# Designing a minibinder for the sheet edge of a methyltransferase

The edge of a β-sheet poses a double chemical problem. Its backbone needs hydrogen-bond partners in the correct register, while the side chains on either face need neighbours of suitable size and polarity. Here the edge belongs to a class I SAM-dependent methyltransferase from Actinomycetes, possibly just one domain of it, and the binder is an 81-residue miniprotein.

Target sequence: MTTESFDREFWERRWTQVIREHPDQVAGRPPNAHLLGQVGDLPPGRALDAGCGHGAEAIWLAASGWQVTAVDFSAAALEHARTTARAIGADVVERIDWVEGDLGSWTPAPRHFDLVSCLYVHVNGSVAEMVTRLGNGVAPGGTLFLVGHLPVDP

Starting binder sequence: GPLLKPEDEQKEGDIPMIIKFSKDFEERAKPNPEEVTELLDKIVELRQEEKGAEELKKEIEEKFGELLKKYGIEVEAKDNN

Predicted structure:
């Protein structure tokens, strides 16, 4: 049975309202603490933020000097992320390539990224196949960083 | 709070997995790239099982430690202590 009350339309409507009512909070949302702990001391290179959502991690990476490709399936999330990046600064904007893509099939350029980050991503299809495709995008000496849920209910 | 997102709601109990590839990884993988692909697939399958980070890390080392060393791959899994 479908429980689509929290579908794309719901999240886009709620997100639009949050931006209007709380512009400073949207710009100030912290990036994932696990990611910060792993990459804070790395020299900047090329990063892939797979499933970037509102862009908090991508923007932090770009502000830190990384050249970021940020992929998400939601055009509304990407537009909000672009707006946030513009509010922060031109150097952040210049370092991020925002890509609308479905991680269930999207494939990175091979061996291209010094860092690939995949946080809380859900796909139709195999998560293992998605992670393998993302891993093939990791450059020599690079890192694949995965955060997900504990084993899920069927 | 004014913001609700699925990824923000499920931070507790997360098990980060960090996979690092050596600078000579491509040269090491070249003789048998299919084995590397299978290794990564099996590690991802283990991550999706119901186990804690300590047990996951132990099982990865037990099952794949020699292959990981052969290919210059390091895997870390962190427990939420």
């Amino acid at each position: 049975m479908t429980t689509e009350s929290f579908d794309r339309e719901f999240w886009e409507r709620r997100w639009t309202q949050v931006i209007r009512e709380h512009p400073d909070q949207v710009a100030g949302r912290p990036p994932n603490a696990h990611l910060l702990g792993q990459v804070g001391d790395l020299p900047p290179g090329r990063a892939l933020d797979a499933g970037c959502g509102h862009g908090a991690e991508a923007i932090w990476l770009a502000a830190s000097g990384w050249q970021v490709t940020a992929v998400d399936f939601s055009a509304a999330a990407l537009e909000h992320a672009r707006t946030t990046a513009r509010a922060i600064g031109a150097d952040v904007v210049e370092r991020i390539d925002w890509v609308e893509g479905d991680l269930g099939s999207w494939t990175p350029a091979p061996r291209h990224f010094d860092l690939v980050s995949c946080l809380y991503v859900h796909v139709n299809g195999s998560v293992a196949e998605m992670v393998t495709r993302l891993g093939n995008g990791v450059a020599p000496g690079g890192t694949l960083f995965l955060v997900g849920h504990l084993p899920v209910d069927p | 709070g004014p913001l609700l997102k699925p990824e923000d709601e499920q931070k507790e109990g997360d098990i980060p997995m960090i996979i690092k590839f050596s600078k000579d990884f491509e040269e090491r993988a070249k003789p048998n790239p299919e084995e590397v692909t299978e290794l990564l697939d099996k590690i991802v399958e283990l991550r999706q099982e119901e186990k804690g980070a300590e047990e996951l890390k132990k099982e990865i080392e037990e099952k794949f430690g020699e292959l990981l060393k052969k290919y210059g791959i390091e895997v870390e899994a962190k427990d939420n202590n």

Every structure and binding outcome here is computed, with nothing measured in the laboratory.

The binder's first strand pairs with the target's backbone, from its M17 opposite target L146 to its S22 opposite target G141. Binder P16 and I18 lie against target F145, while the binder's second helix meets the target helix bearing A128, V131 and T132. Each candidate is compared with the reference, the best design up to that point. Substitutions are always in the binder, and target residues are identified as such.

## The loops and helices around the strand

Near the binder's N-terminus, L3 grazes target R29 and P6 has no lasting contact. What happens with L3I and P6I?

Result: Predicted binding is unchanged, and the starting design remains the reference. The binder settles a little differently, with I3 against target F73 and D102, and I6 just reaching target Y120 and H122. This segment may be too mobile to profit from new contacts.

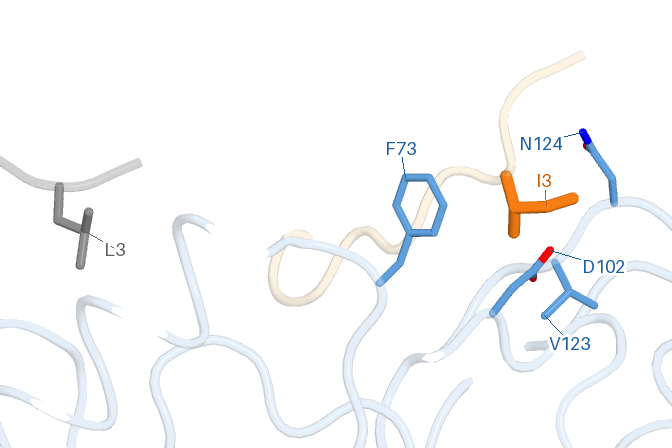
L3I near target F73, D102, V123 and N124, with the old binder laid onto the new pose, the old side chain gray, the new one orange and target residues blue. Throughout, dashed lines are the polar contacts of just the one model drawn; the discussion ignores those that don't recur across predictions.

In the second helix, T37 brushes target T132, and R47 lightly touches target L146, V147 and G148. How do T37V and R47N fare?

Result: The candidate is predicted to bind more weakly and is dropped. The binder moves, V37 rests on target T132, and N47 only skims target G148 and L150. Short, polar asparagine may cover this greasy patch poorly, though losing the threonine hydroxyl could also matter.

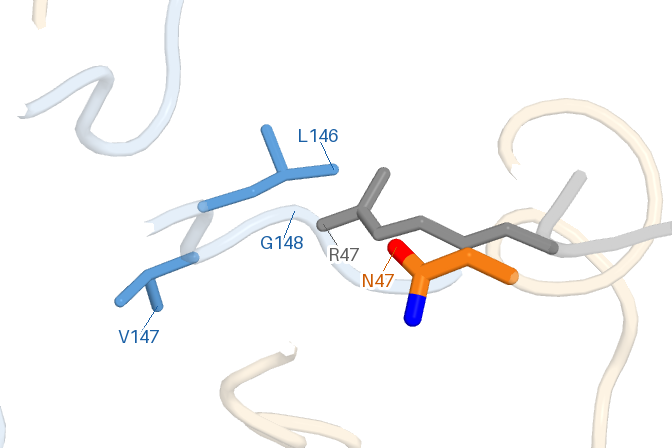
R47N beside target L146, V147 and G148.

P2 has no stable partner, while K23, just past the strand, grazes target P140 and G141. What do the aromatic substitutions P2W and K23Y do?

Result: Predicted binding is reduced, so neither is kept. The binder docks differently, with W2 against target V127 and L150. Y23 lies on target G135 and V138 and forms backbone hydrogen bonds with target G141 and G142, previously the partners of binder F21. That suggests the strand has slipped into a less favorable register.

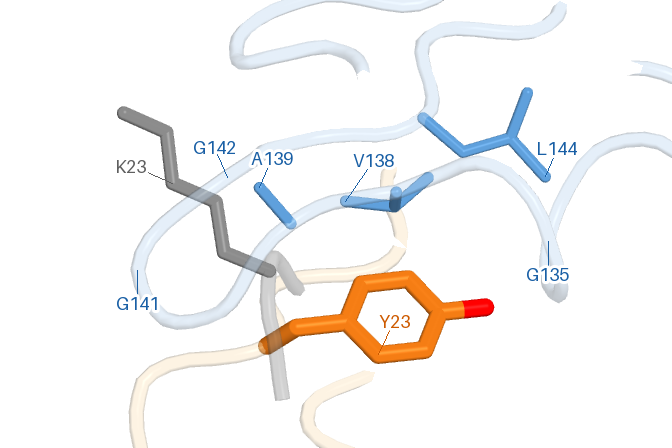
K23Y near target G135, V138, G141 and G142, with the old binder laid onto the new pose.

E49 makes a glancing contact with target P151, and E54, in the third helix, has no regular partner. Do E49K and E54L make a difference?

Result: Predicted binding stays about the same, and the reference stands. The binder shifts, but neither new side chain holds a target contact, so both probably lie outside the interface.

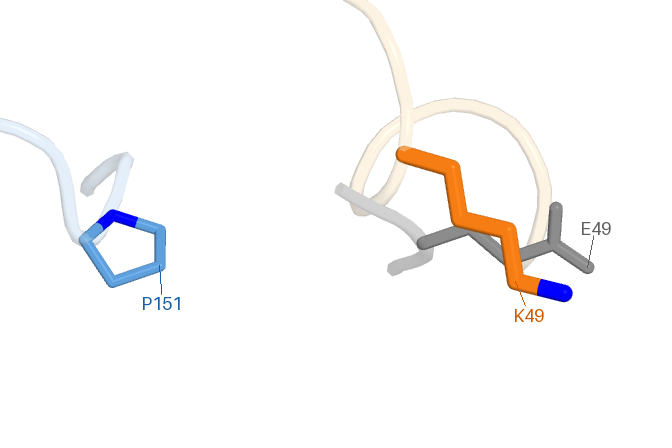
E49K near target P151.

F25, in the first helix, has no persistent contact, and the loop residue E50 brushes target P151. What follows from F25Y and E50A?

Result: Predicted binding is improved, and this candidate becomes the reference. Y25 still lacks a consistent partner, and A50 only grazes target L150 and P151. Elsewhere, binder E9 gains a backbone hydrogen bond to target Y120, and binder K20 leaves target T143. Removing a charge beside nonpolar residues might help, but the contacts do not clearly explain the gain.

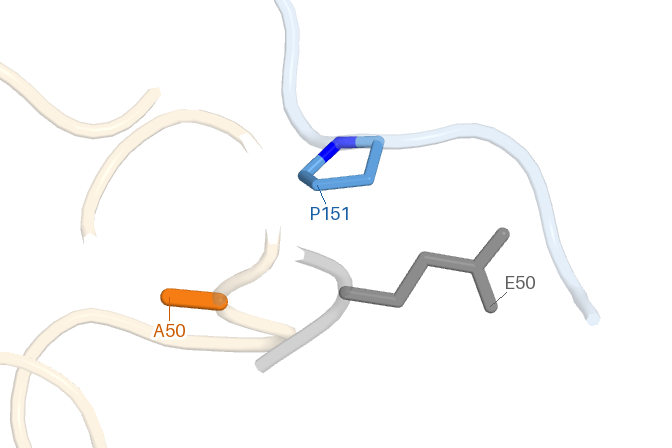
E50A near target P151.

Y25 has no firm target contact, and E76, in the second strand, just reaches target Q38. How does the binder respond to Y25D and E76L?

Result: Predicted binding is much weaker, and the candidate is discarded. No reliable bound arrangement emerges, so there are no new contacts to interpret. Replacing a ring with a small charged group may unsettle the binder's fold, although E76L could contribute.

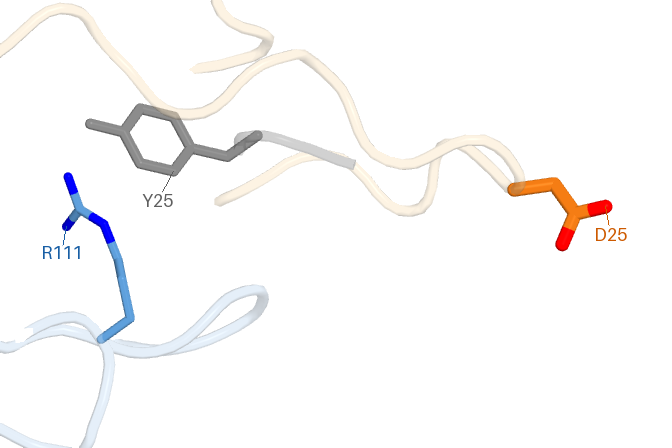
Y25D near target R111, with the variant laid onto the earlier design's pose.

## The helix contacts and the ends of the strand

K23 lightly touches target P140 and G141, and in this reference D41 grazes target A128 and T132. What comes of the charge reversals K23E and D41K?

Result: The modelled interaction gets stronger, and both substitutions enter the reference. E23 settles against target G141 and K41 against target T132. Binder R47 now leans on target L150, while binder D14 loses its packing against target Y120. Lysine plausibly suits a helix bearing target E129, and glutamate a loop near target R111, but their effects cannot be separated.

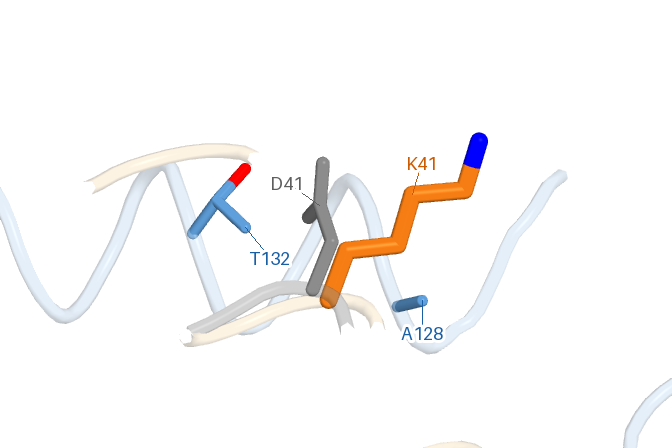
D41K beside target A128 and T132.

P16 rests on target H34, while R47 lies against target L150 and hydrogen-bonds to the backbone of target G148. What is the effect of P16I and R47M?

Result: This candidate is a better predicted binder and becomes the reference. I16 covers target H34, F145 and V147, and M47 lies on target L146 and V147. Binder D14 leaves target G148 and returns to target Y120. The strand pairing also lengthens, with backbone hydrogen bonds from binder I15 to target G148 and from binder G13 to target L150.

Both substitutions offer plausible reasons. Proline fits poorly within a regular strand, so replacing it may let the pairing extend. Methionine supplies a long nonpolar chain and may free target G148 to bond with the strand.

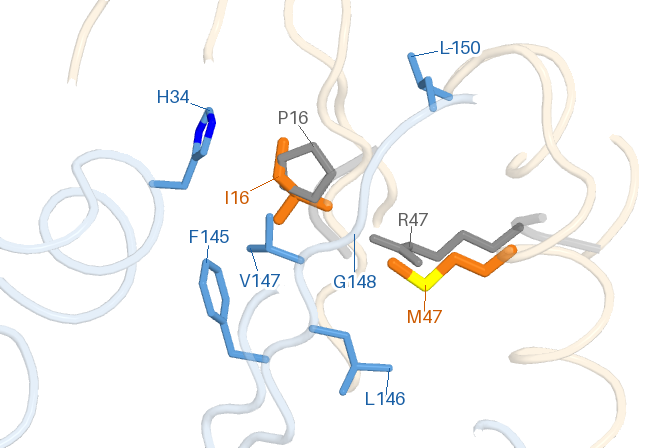
R47M and P16I among target H34, F145, L146, V147, G148 and L150.

In the current reference, Y25 lies against target R111, and L40 brushes target T132. Where do Y25D and L40Q lead?

Result: Predicted binding is sharply reduced, and neither is retained. The binder shifts and D25 loses hold of the target, while Q40 meets target G135 and hydrogen-bonds to target N136. Binder D24 gains a salt bridge with target R111, but binder E26 loses that arginine, and the bond from binder G13 to target L150 disappears. Both candidates containing D25 fare badly, which casts suspicion on aspartate here, though it is never tested alone.

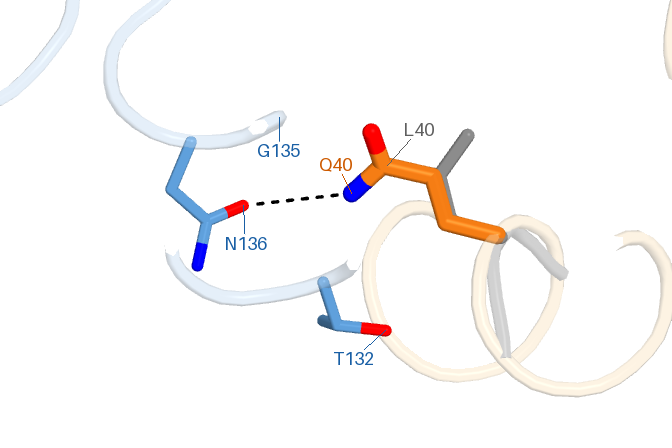
L40Q beside target T132, G135 and N136.

E26 sits against target R111, and N80 makes slight contact with target H34. What do E26V and N80V bring?

Result: Predicted binding is essentially unchanged, so the reference stays. V26 meets target R111 and P140, and V80 skims target H34, Y120 and V147. Binder Y25 adds contact with target P140 and a hydrogen bond to the backbone of target V138. Position 26 apparently does not require a negative charge.

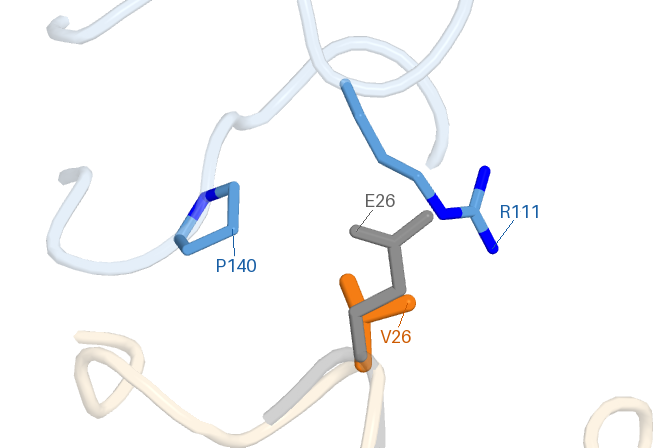
E26V beside target R111 and P140.

G13 pairs with the backbone of target L150, and D14 both rests on and hydrogen-bonds to target Y120. How do the slightly larger G13A and D14E compare?

Result: The modelled interaction is about as strong as before, and neither is adopted. The hydrogen bonds survive, A13 adds packing against target L150, and E14 reaches target V147. Either acid seems able to serve the tyrosine.

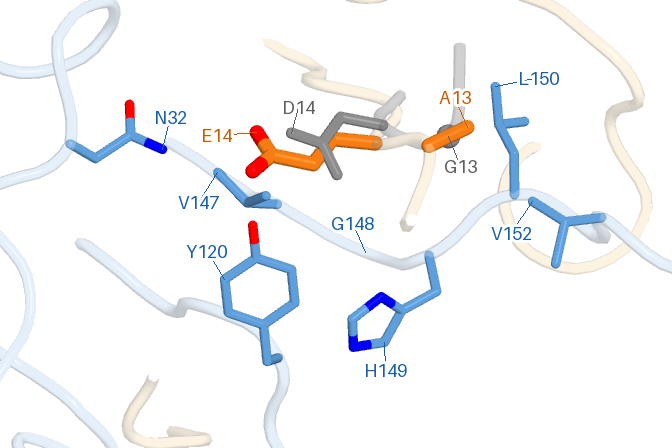
D14E and G13A near target Y120, V147, G148, H149 and L150.

Y25 contacts target R111, while V44 nestles among target V127, A128 and V131. What happens with Y25M and V44L?

Result: The candidate is a poorer predicted binder and is set aside. M25 only grazes target R111, and L44 keeps just target V131 as the binder shifts. Binder N80 gains a hydrogen bond to target Y120, but binder G13 parts from target L150 and binder T37 from target T132. Leucine may be too long for this spot, or the ring at 25 may be missed.

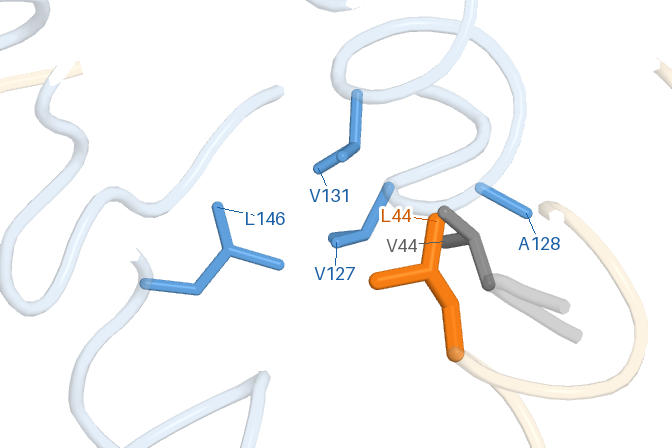
V44L beside target V127, A128, V131 and L146.

## Along the paired strand

P2 has no regular partner, whereas I19 meets target L144 through both backbone hydrogen bonding and packing. What changes with P2D and I19M?

Result: Predicted binding holds level, leaving the reference in place. D2 brushes target G28, and M19 preserves both interactions with target L144. Another nonpolar chain of similar size appears to serve equally well.

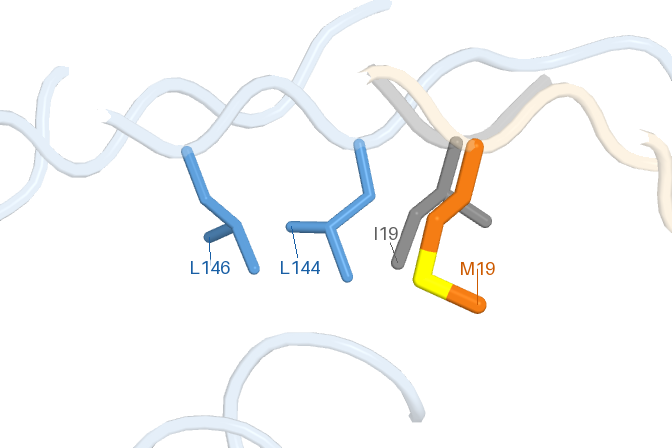
I19M beside target L144 and L146.

With P2 still unengaged and I16 covering target H34, F145 and V147, how do P2L and I16M perform?

Result: There is no appreciable change in predicted binding, and the reference is retained. L2 grazes target W15, M16 keeps the partners of isoleucine, and binder D14 gains a hydrogen bond to target H149. Position 16 does not seem to need a branched side chain.

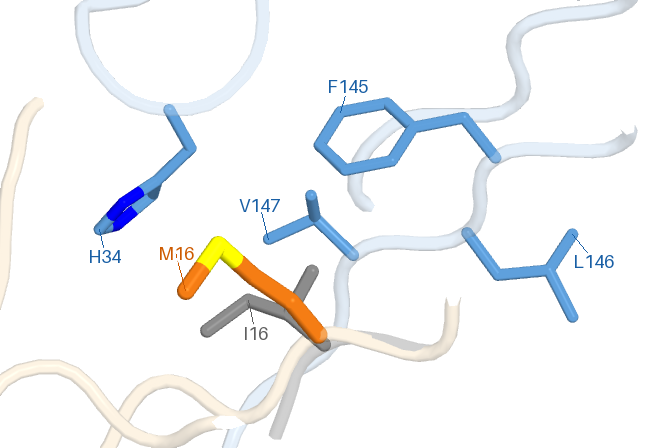
I16M among target H34, F145, L146 and V147.

E12 lightly touches target L150, and D14 lies against target Y120 and hydrogen-bonds to it. What does swapping the acids, with E12D and D14E, do?

Result: Predicted binding is again unchanged, and the swap is not kept. D12 skims target V152, while E14 holds target Y120 and adds target V147. Binder Y25 picks up target P140 and the backbone of target V138. Chain length probably matters little for these acids.

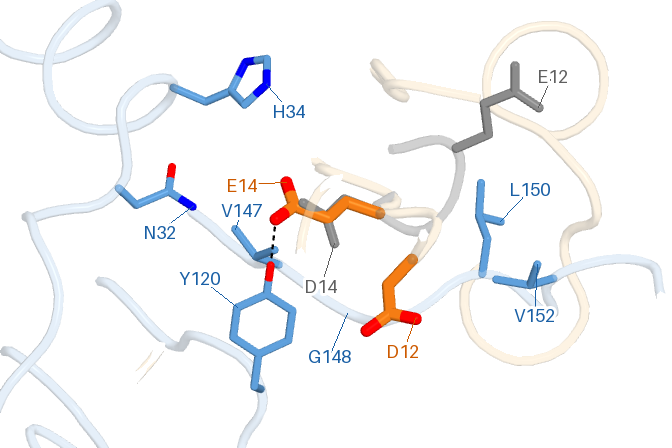
D14E and E12D near target Y120, V147, L150 and V152.

I16 covers target H34, F145 and V147, and S22 forms a backbone hydrogen bond with target G141. What is the outcome of I16Q and S22P?

Result: The candidate is predicted to bind about as tightly as the reference, which stays. Q16 gives up target V147 but keeps the other contacts and hydrogen-bonds to target H34. Binder D14 gains packing with target H34 and a hydrogen bond to target H149, so polar contacts may offset the loss. P22 retains the backbone bond, presumably through its carbonyl, since proline has no amide hydrogen.

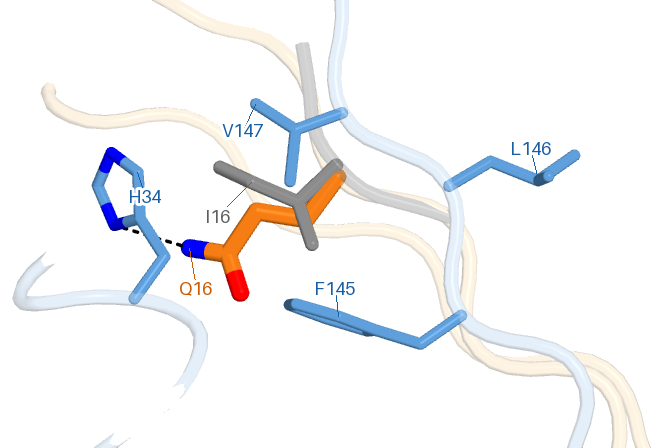
I16Q among target H34, F145, L146 and V147.

I16 has those same partners, and N80 just reaches target H34. How do I16V and N80R fare?

Result: The modelled interaction is neither stronger nor weaker, so nothing is carried forward. V16 still meets target H34, F145 and V147, and R80 remains a glancing contact. The tolerance of valine, methionine and glutamine suggests that leaving proline behind matters more than the particular replacement.

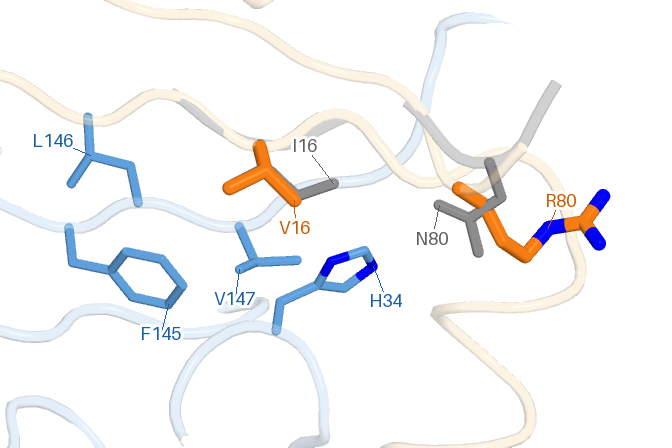
I16V and N80R near target H34, F145, L146 and V147.

I18 lies against target Q38 and F145, and S22 pairs with the backbone of target G141. What results from I18L and S22D?

Result: Predicted binding is comparable, and the reference is kept. L18 adds target T143 to its neighbours, D22 preserves the backbone bond, and binder Y25 hydrogen-bonds to target R111. Position 22 seems to contribute mainly through its backbone.

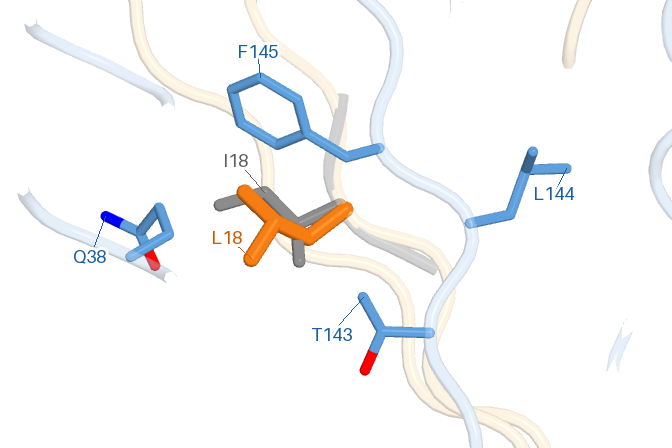
I18L beside target Q38, T143, L144 and F145.

## What the target asks of a binder

The best design carries P16I, K23E, F25Y, D41K, R47M and E50A. It is predicted to bind far more tightly than the starting design, with a confidently modelled interface. Because the substitutions arrived in pairs, none can take sole credit.

Final binder sequence: GPLLKPEDEQKEGDIIMIIKFSEDYEERAKPNPEEVTELLKKIVELMQEAKGAEELKKEIEEKFGELLKKYGIEVEAKDNN

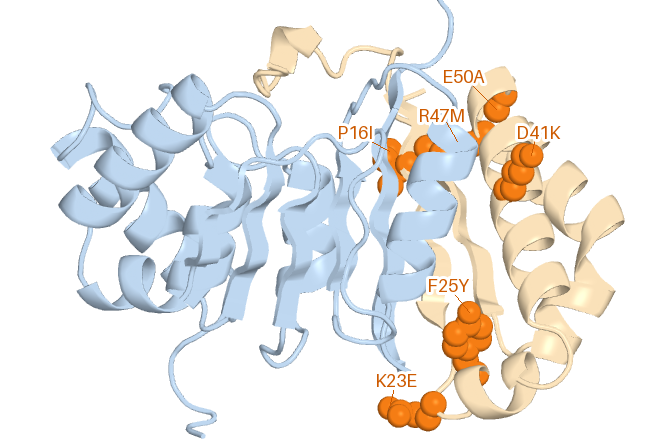
The whole final complex, with the target pale blue, the binder pale orange and the side chains that differ from the start shown as orange spheres.

The predictions favor an extended binder strand, running from positions 13 to 22 and paired with the target backbone from L150 to G141. Nonpolar side chains at 15, 17, 19 and 21 cover target L150, L146, L144 and V138, respectively. Positions 16 and 18 cover target F145 with aliphatic chains, although glutamine also serves at 16. Either acid at 14 can hydrogen-bond to target Y120.

Beside the strand, the predictions favor a compact valine at 44 against target V127, A128 and V131, and methionine at 47 over target L146 and V147. Lysine at 41 forms a salt bridge with target E129 in the final model, and tyrosine at 25 lies against target R111.

The clearest thing to avoid is aspartate at 25. Proline at 16, tyrosine at 23, methionine at 25, glutamine at 40, leucine at 44 and asparagine at 47 also deserve caution, though each is judged alongside another change. Extra contacts at the termini bring no predicted gain, so the priority is to keep the strand in register and the helix snug beside it.